A helical minibinder against a STAS/SEC14 domain protein

The surface covered by the binder was a patch of helices, strands and loops on a STAS/SEC14 domain-containing protein from Sphingomonadales, rich in nonpolar side chains and bordered by arginines. The 67-residue binder lay against it mainly through the second of its two helices. Every structure and binding outcome described here was predicted by computation, and none was measured.

Target sequence: MSAEFSIEADPSRDLIRIRMSGFFTQADLLEFLAARRDAHAELHCGPNQHLTLNDLREMKIQSQEMVDAFRAILADPLYRSRRLAFVVGPTLARTQLMRALDARNARCFEDRWTAEAWLHLESAEAA

Starting binder sequence: NEEEERREKRRTRREIREVEREIRALERAIAATTDPAERERLEKELDEKQLILFILLMILYQNYPPN

Predicted starting complex, target first:
Amino acid sequence: MSAEFSIEADPSRDLIRIRMSGFFTQADLLEFLAARRDAHAELHCGPNQHLTLNDLREMKIQSQEMVDAFRAILADPLYRSRRLAFVVGPTLARTQLMRALDARNARCFEDRWTAEAWLHLESAEAA
Amino acid sequence: NEEEERREKRRTRREIREVEREIRALERAIAATTDPAERERLEKELDEKQLILFILLMILYQNYPPN
């Protein structure tokens, strides 16, 4: 079964929304890179000032080679976001991720609504 | 704040090491099994652990980028 993905920019919120599903090939990764470049071109903010939501609820990864490829692609400093939220399935969310993860700039969530709410928490109401 | 950052880093690294150990154990079990149904089950577990490792590494890199 081929992979499916979408990358959508929401420039009014400085947000990139990503959804990924299925089993990716090298060709799918190349398409993903081109789509990411195009989506980021729609943003109006400066480099690394955007937010990213990555919905992985349907994602499957079958080899270490693909894990390494995605790690490099998503960790690319050129596309590093100010805050990053992952949406994962309930089983995955109840495992090691929820115990490990309350990082200041990256978190995992069970649902998209909670993830987007967290992404838009800028600073305390101070300042 | 620096103490909180160190605690976050240690917690994330600990979870990464735990997942890495689980992956190695799964790889050994896959190599040892001769039952195709068991192999398929173990490979699905391995895929899940690899996704968990991927997310943990991304979070580590986001908070503590390489030099």

Each mutant was made from the baseline, the best design up to that point, and compared with it. Mutated positions always belong to the binder.

The first mutation was F to D at position 54, in the second helix, where the phenylalanine rested against the target's F70. It was predicted to weaken binding. The mutant could not be placed reliably on the target, so its contacts were unknown. A short, charged side chain was probably a poor substitute for a ring beside an aromatic partner.

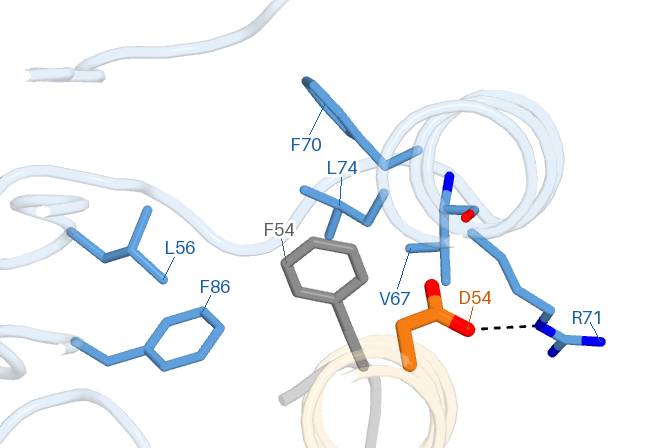
F to D at position 54 near target F70, L74 and F86, with the old side chain gray, the new one orange and target residues blue. Dashes in these pictures mark polar contacts in a single prediction; the text goes by what most predictions agree on, which may be fewer bonds.

The same contact with target F70 was at stake in F to R at position 54. This swap left a much weaker predicted binder, again with no dependable placement. Arginine has the length that aspartate lacks, so reach alone seemed insufficient, and either charge was probably costly in these nonpolar surroundings.

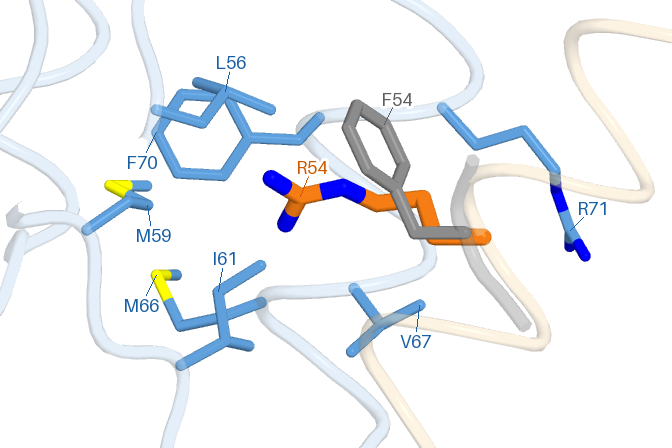
F to R at position 54, with the mutant laid onto the earlier pose near target M59, V67 and F70.

In the first helix, E to F at position 22 removed a glutamate that hydrogen-bonded to target Q96. In the prediction, the mutant looked neither better nor worse than the baseline. The ring found no lasting partner, although binder Y61 gained contact with target A75. The lost bond appeared to be worth little.

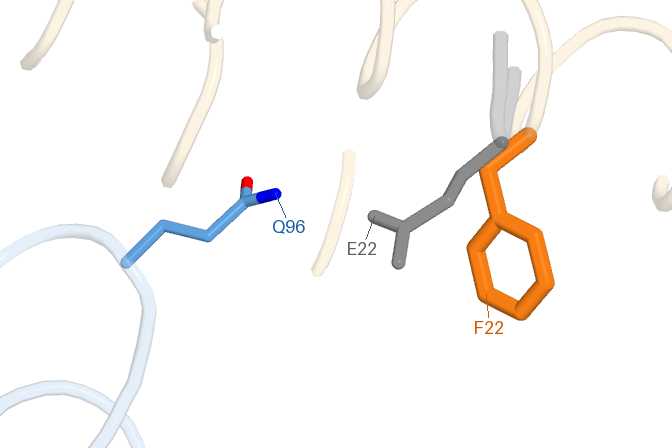
E to F at position 22, beside target Q96.

T to V at position 12 altered a first-helix residue with no regular target contact. It had no appreciable effect on predicted binding. The valine grazed target L101, the binder shifted, and its N63 met target N105. Exchanging a hydroxyl for a methyl probably buried too little surface to matter.

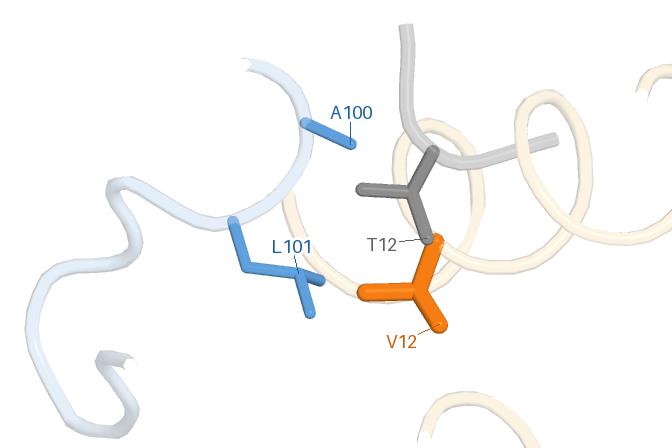
T to V at position 12, near target A100 and L101.

E to H at position 22 was combined with I to L at position 55. The glutamate had bonded to target Q96, and the isoleucine had lain against target L56, F86 and L97. The pair left an equally good predicted binder. The histidine made no persistent contact, and in a shifted pose binder L55 and I52 both met target R71, while binder E20 bonded to Q96. The new contacts may have offset the old.

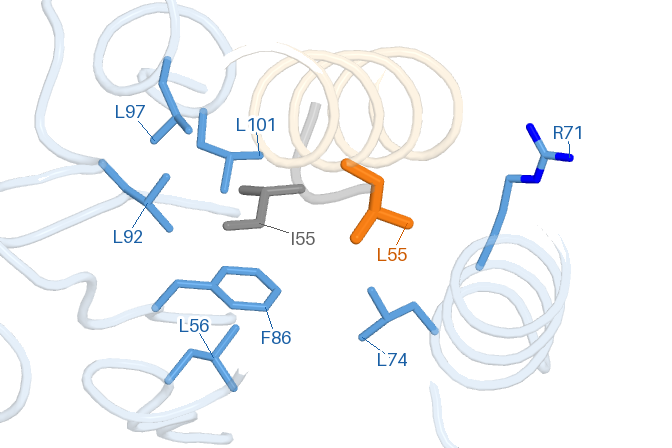
I to L at position 55, among target L56, R71, F86 and L97.

Another mutant joined L to N at position 57 with Q to V at position 62. The leucine had leaned on target R71, while the glutamine had hydrogen-bonded through its own backbone to target R80 and also to the backbone of target S81. The modelled mutant looked about as good as the baseline. N57 stayed against R71, V62 exchanged the bonds for contact with target L84, and the binder moved, bringing its I52 to target T95. Nonpolar contact may have compensated for the missing bonds.

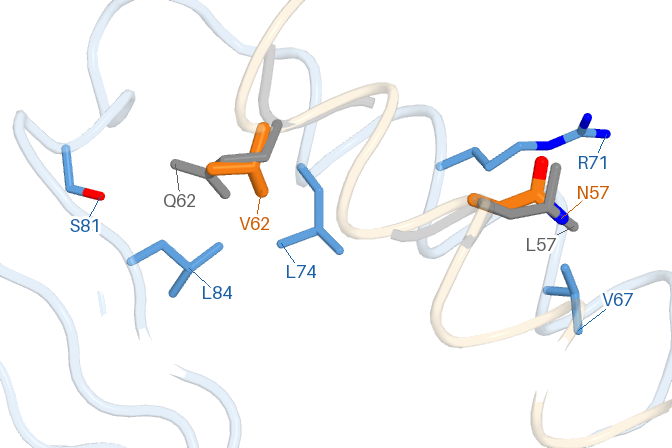
Q to V at position 62 and L to N at position 57, with the old binder laid onto the new pose near target R71, S81 and L84.

E to R at position 22 reversed the charge of the residue bonded to target Q96. Predicted binding was essentially unchanged. Like phenylalanine and histidine, arginine did not settle against the target, suggesting that this position contributed little whatever its chemistry.

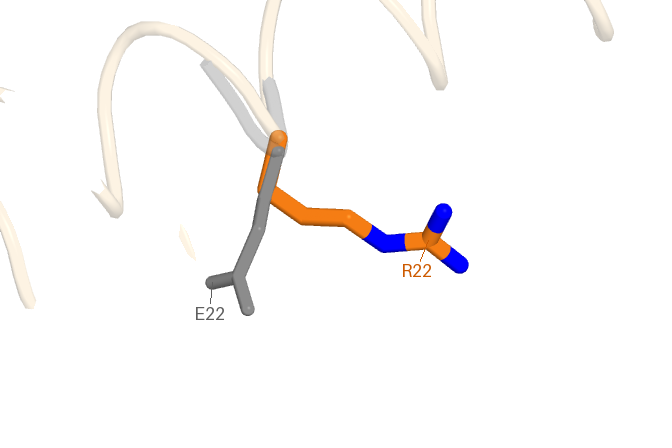
E to R at position 22, with the old binder laid onto the new pose and no target residue close enough to draw.

R to V at position 11 shortened a first-helix side chain that brushed target R99 and D102. The swap was expected to leave an equally good binder. Valine still skimmed R99, binder E15 came against that arginine, and binder Y61 met target A75. The original contacts were probably too glancing to be missed.

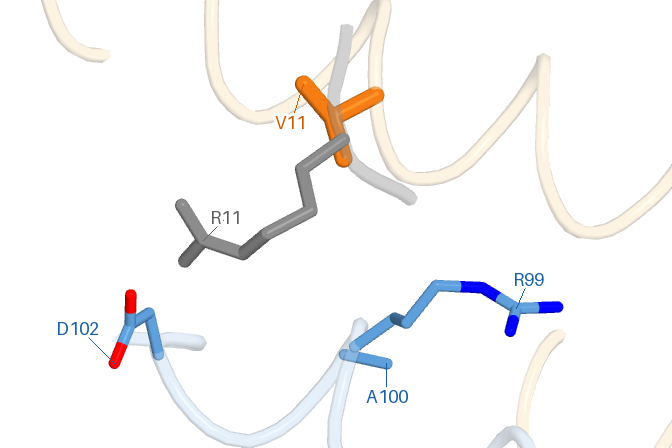
R to V at position 11, near target R99 and D102.

E to V at position 18 replaced a first-helix glutamate that had no consistent partner on the target. The mutant looked level with the baseline in the prediction. Valine found no partner either, so the added nonpolar surface presumably went unused.

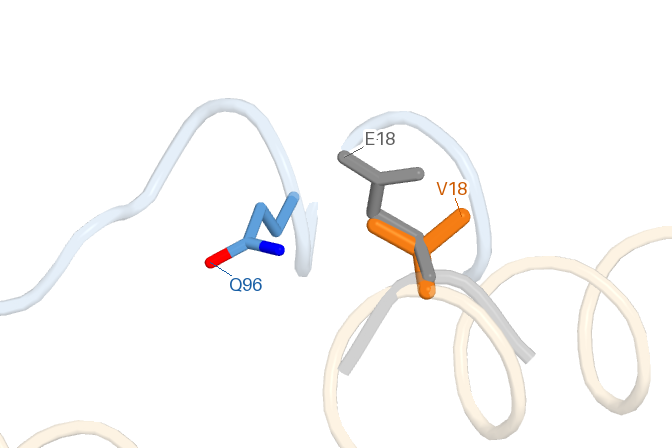
E to V at position 18, near target Q96.

Next to it, V to L at position 19 enlarged a residue in marginal contact with target Q96. This made no real difference to computed binding. The leucine lost even that light touch, so its extra length apparently filled nothing at the interface.

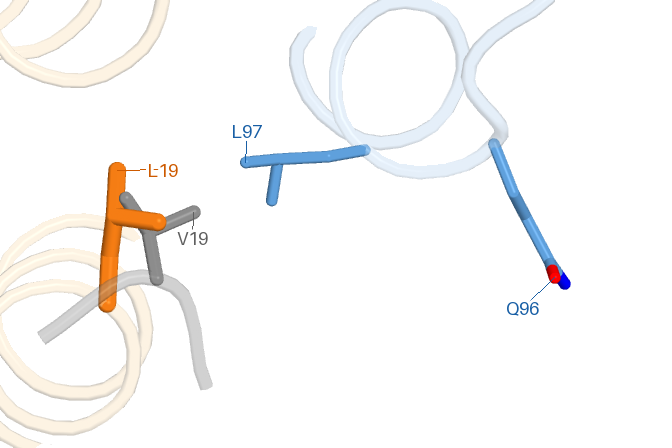
V to L at position 19, near target Q96 and L97.

F to A at position 54 reduced the side chain facing target F70 to a methyl group. The swap left a weaker predicted binder, with no trustworthy bound arrangement. Since alanine is uncharged, charge alone could not account for the losses at this position. Taken together, the substitutions suggested a need for the ring's nonpolar bulk.

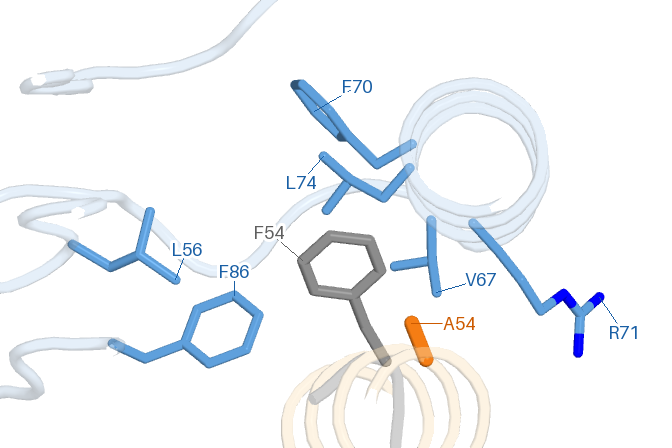
F to A at position 54, near target V67, F70 and L74.

V to A at position 19 trimmed the residue that grazed target Q96. The modelled mutant looked no better or worse than the baseline. Alanine kept the faint contact, and binder P66 reached target A75. With larger and smaller side chains both tolerated, size seemed unimportant here.

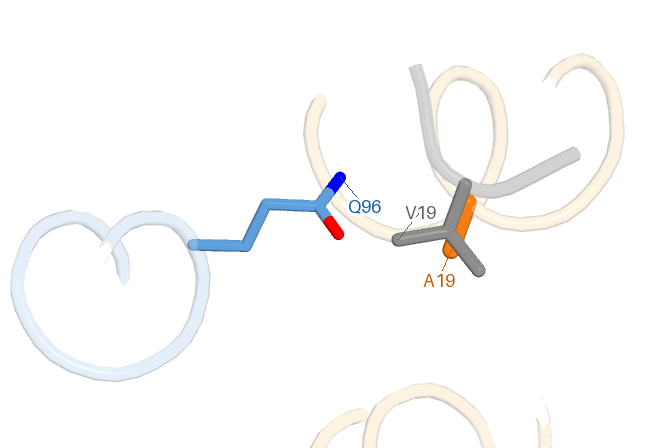
V to A at position 19, beside target Q96.

Q to N at position 62 removed one methylene from the second-helix residue bonded to target R80 and the S81 backbone. It improved predicted binding, and the mutant became the baseline. Asparagine kept both bonds and also nestled against target R80, S81 and L84. The pose shifted, bringing binder L51, F54 and Y61 against target L56, M20 and A75, respectively. The shorter amide probably let the helix seat more closely while preserving the bonds that valine had given up.

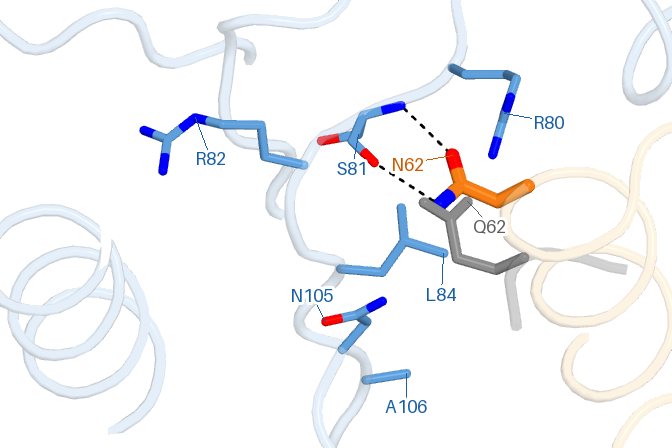
Q to N at position 62, near target R80, S81 and L84.

E to L at position 48 changed a second-helix glutamate that now rested on target T91. The swap left a binder of about equal predicted strength. Leucine touched both T91 and L92 of the target, a chemically reasonable match, and the contacts did not explain why it brought no gain.

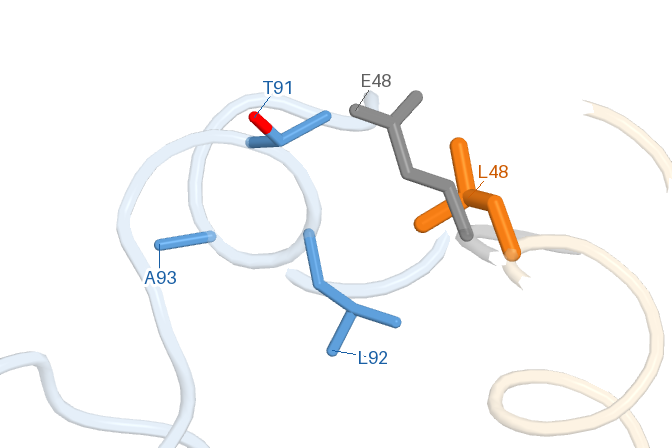
E to L at position 48, beside target T91 and L92.

E to R at position 48 was paired with P to D at position 65, in the binder's tail. The old residues had lain against target T91 and R80, respectively. In the prediction, this mutant looked comparable to the baseline. R48 only skimmed target T91 and L92, and D65 only skimmed R80, while the backbone of binder Y61 gained a hydrogen bond to R80. Neither original side chain seemed essential.

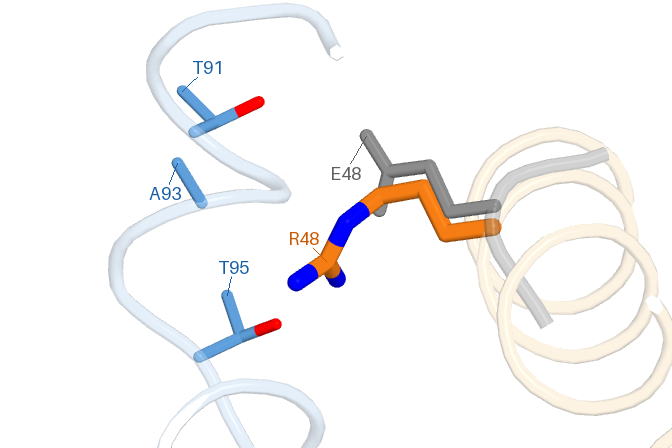
E to R at position 48, near target T91, A93 and T95.

D to Q at position 47 replaced a second-helix aspartate that by then only just reached target I61. The mutation strengthened predicted binding and was carried forward alongside N62. Glutamine lay against I61 and hydrogen-bonded to the backbone of target M59. Elsewhere, binder T12 bonded to target R104, binder E15 met target L97, and binder I55 traded L97 for target M98. A longer, neutral side chain probably suited this loop because, unlike aspartate, it can donate a hydrogen bond to a backbone carbonyl.

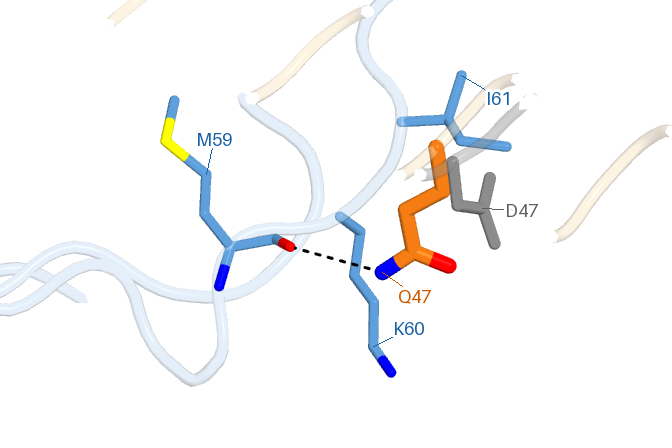
D to Q at position 47, beside target M59, K60 and I61.

L to I at position 51 came together with N to F at position 63. The leucine had contacted target L56 and L92, and the asparagine had bonded to the backbone of target R104. The pair left a stronger predicted binder, and both entered the baseline. I51 kept the same partners, while F63 spread across target R82, R83, L84, R104 and N105. Binder E43 met target I61 and binder Y64 met R104, although N62 lost its backbone bond to target R80 and its close fit against S81. Broader coverage by the ring or a better fit of the isoleucine could have helped, but neither mutation was tested alone.

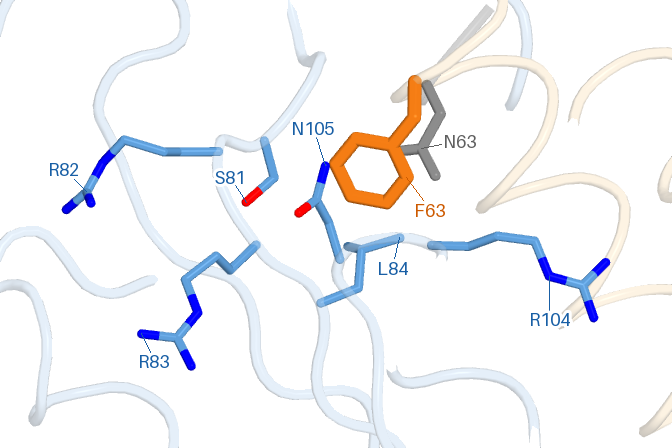
N to F at position 63, among target R82, R83, L84, R104 and N105.

Y to V at position 64 removed a tail ring that lay on target R104. The mutant looked neither stronger nor weaker than the baseline in the prediction. Valine brushed target R80, binder E8 met target A103, and N62 again fitted against target S81. Binder E43 lost target I61, and F63 lost target L84 and N105. These gains and losses may have balanced.

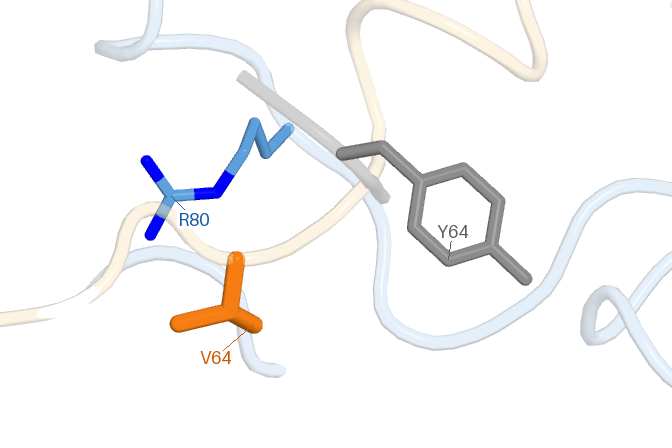
Y to V at position 64, with the old binder laid onto the new pose near target R80.

F to N at position 63 was combined with P to A at position 65, withdrawing the ring from target R82, R83, L84, R104 and N105 and the proline from target R80. Together they had little effect on predicted binding. N63 bonded to the R104 backbone again, A65 lightly touched R80, and N62 fitted against target S81, while binder Y64 lost R104. The restored bond may have stood in for the ring, which cautioned against crediting F63 alone for the earlier gain.

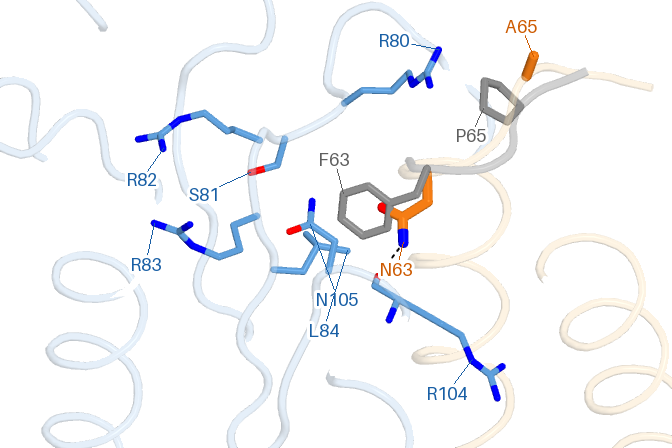
F to N at position 63 and P to A at position 65, near target R80, L84 and R104.

The best design overall carried Q to N at position 62, D to Q at position 47, L to I at position 51 and N to F at position 63. It was predicted to bind far better than the starting design, through a confidently modelled interface.

Final binder sequence: NEEEERREKRRTRREIREVEREIRALERAIAATTDPAERERLEKELQEKQIILFILLMILYNFYPPN

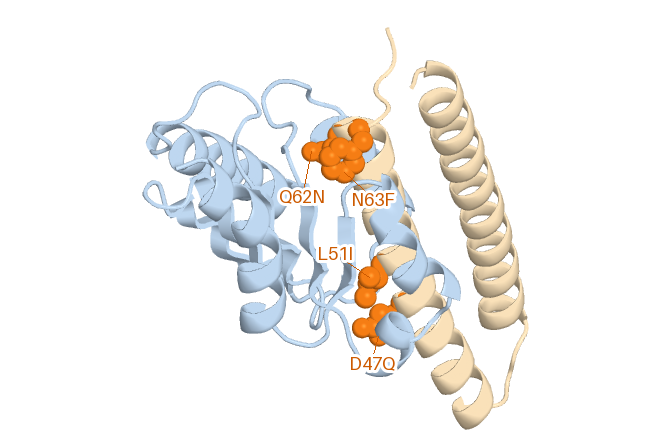
The whole final complex, with the target pale blue, the binder pale orange and the side chains that differ from the start as orange spheres.

The predictions favored a nonpolar face on the binder's second helix, with I51, I52, I55, M58 and I59 together covering target L56, L74, F86, L92, M98 and L101, although most of those binder positions were never varied alone. The clearest preference was to keep the aromatic ring at position 54, against target F70, and to avoid charged or very small residues there.

On either side of that core, the predictions favored neutral amides of suitable length: glutamine at position 47 to reach the backbone of target M59, and asparagine at position 62 to fit against that of target S81. Position 63 accommodated either a ring or an amide near target R104. Binder E8 and E15 formed salt bridges with R104, and E20 with target R71, but their value was untested. The substitutions tried at binder positions 11, 12, 18, 19, 22, 48, 64 and 65 brought no predicted gain, and added nonpolar surface at these margins was not by itself rewarded.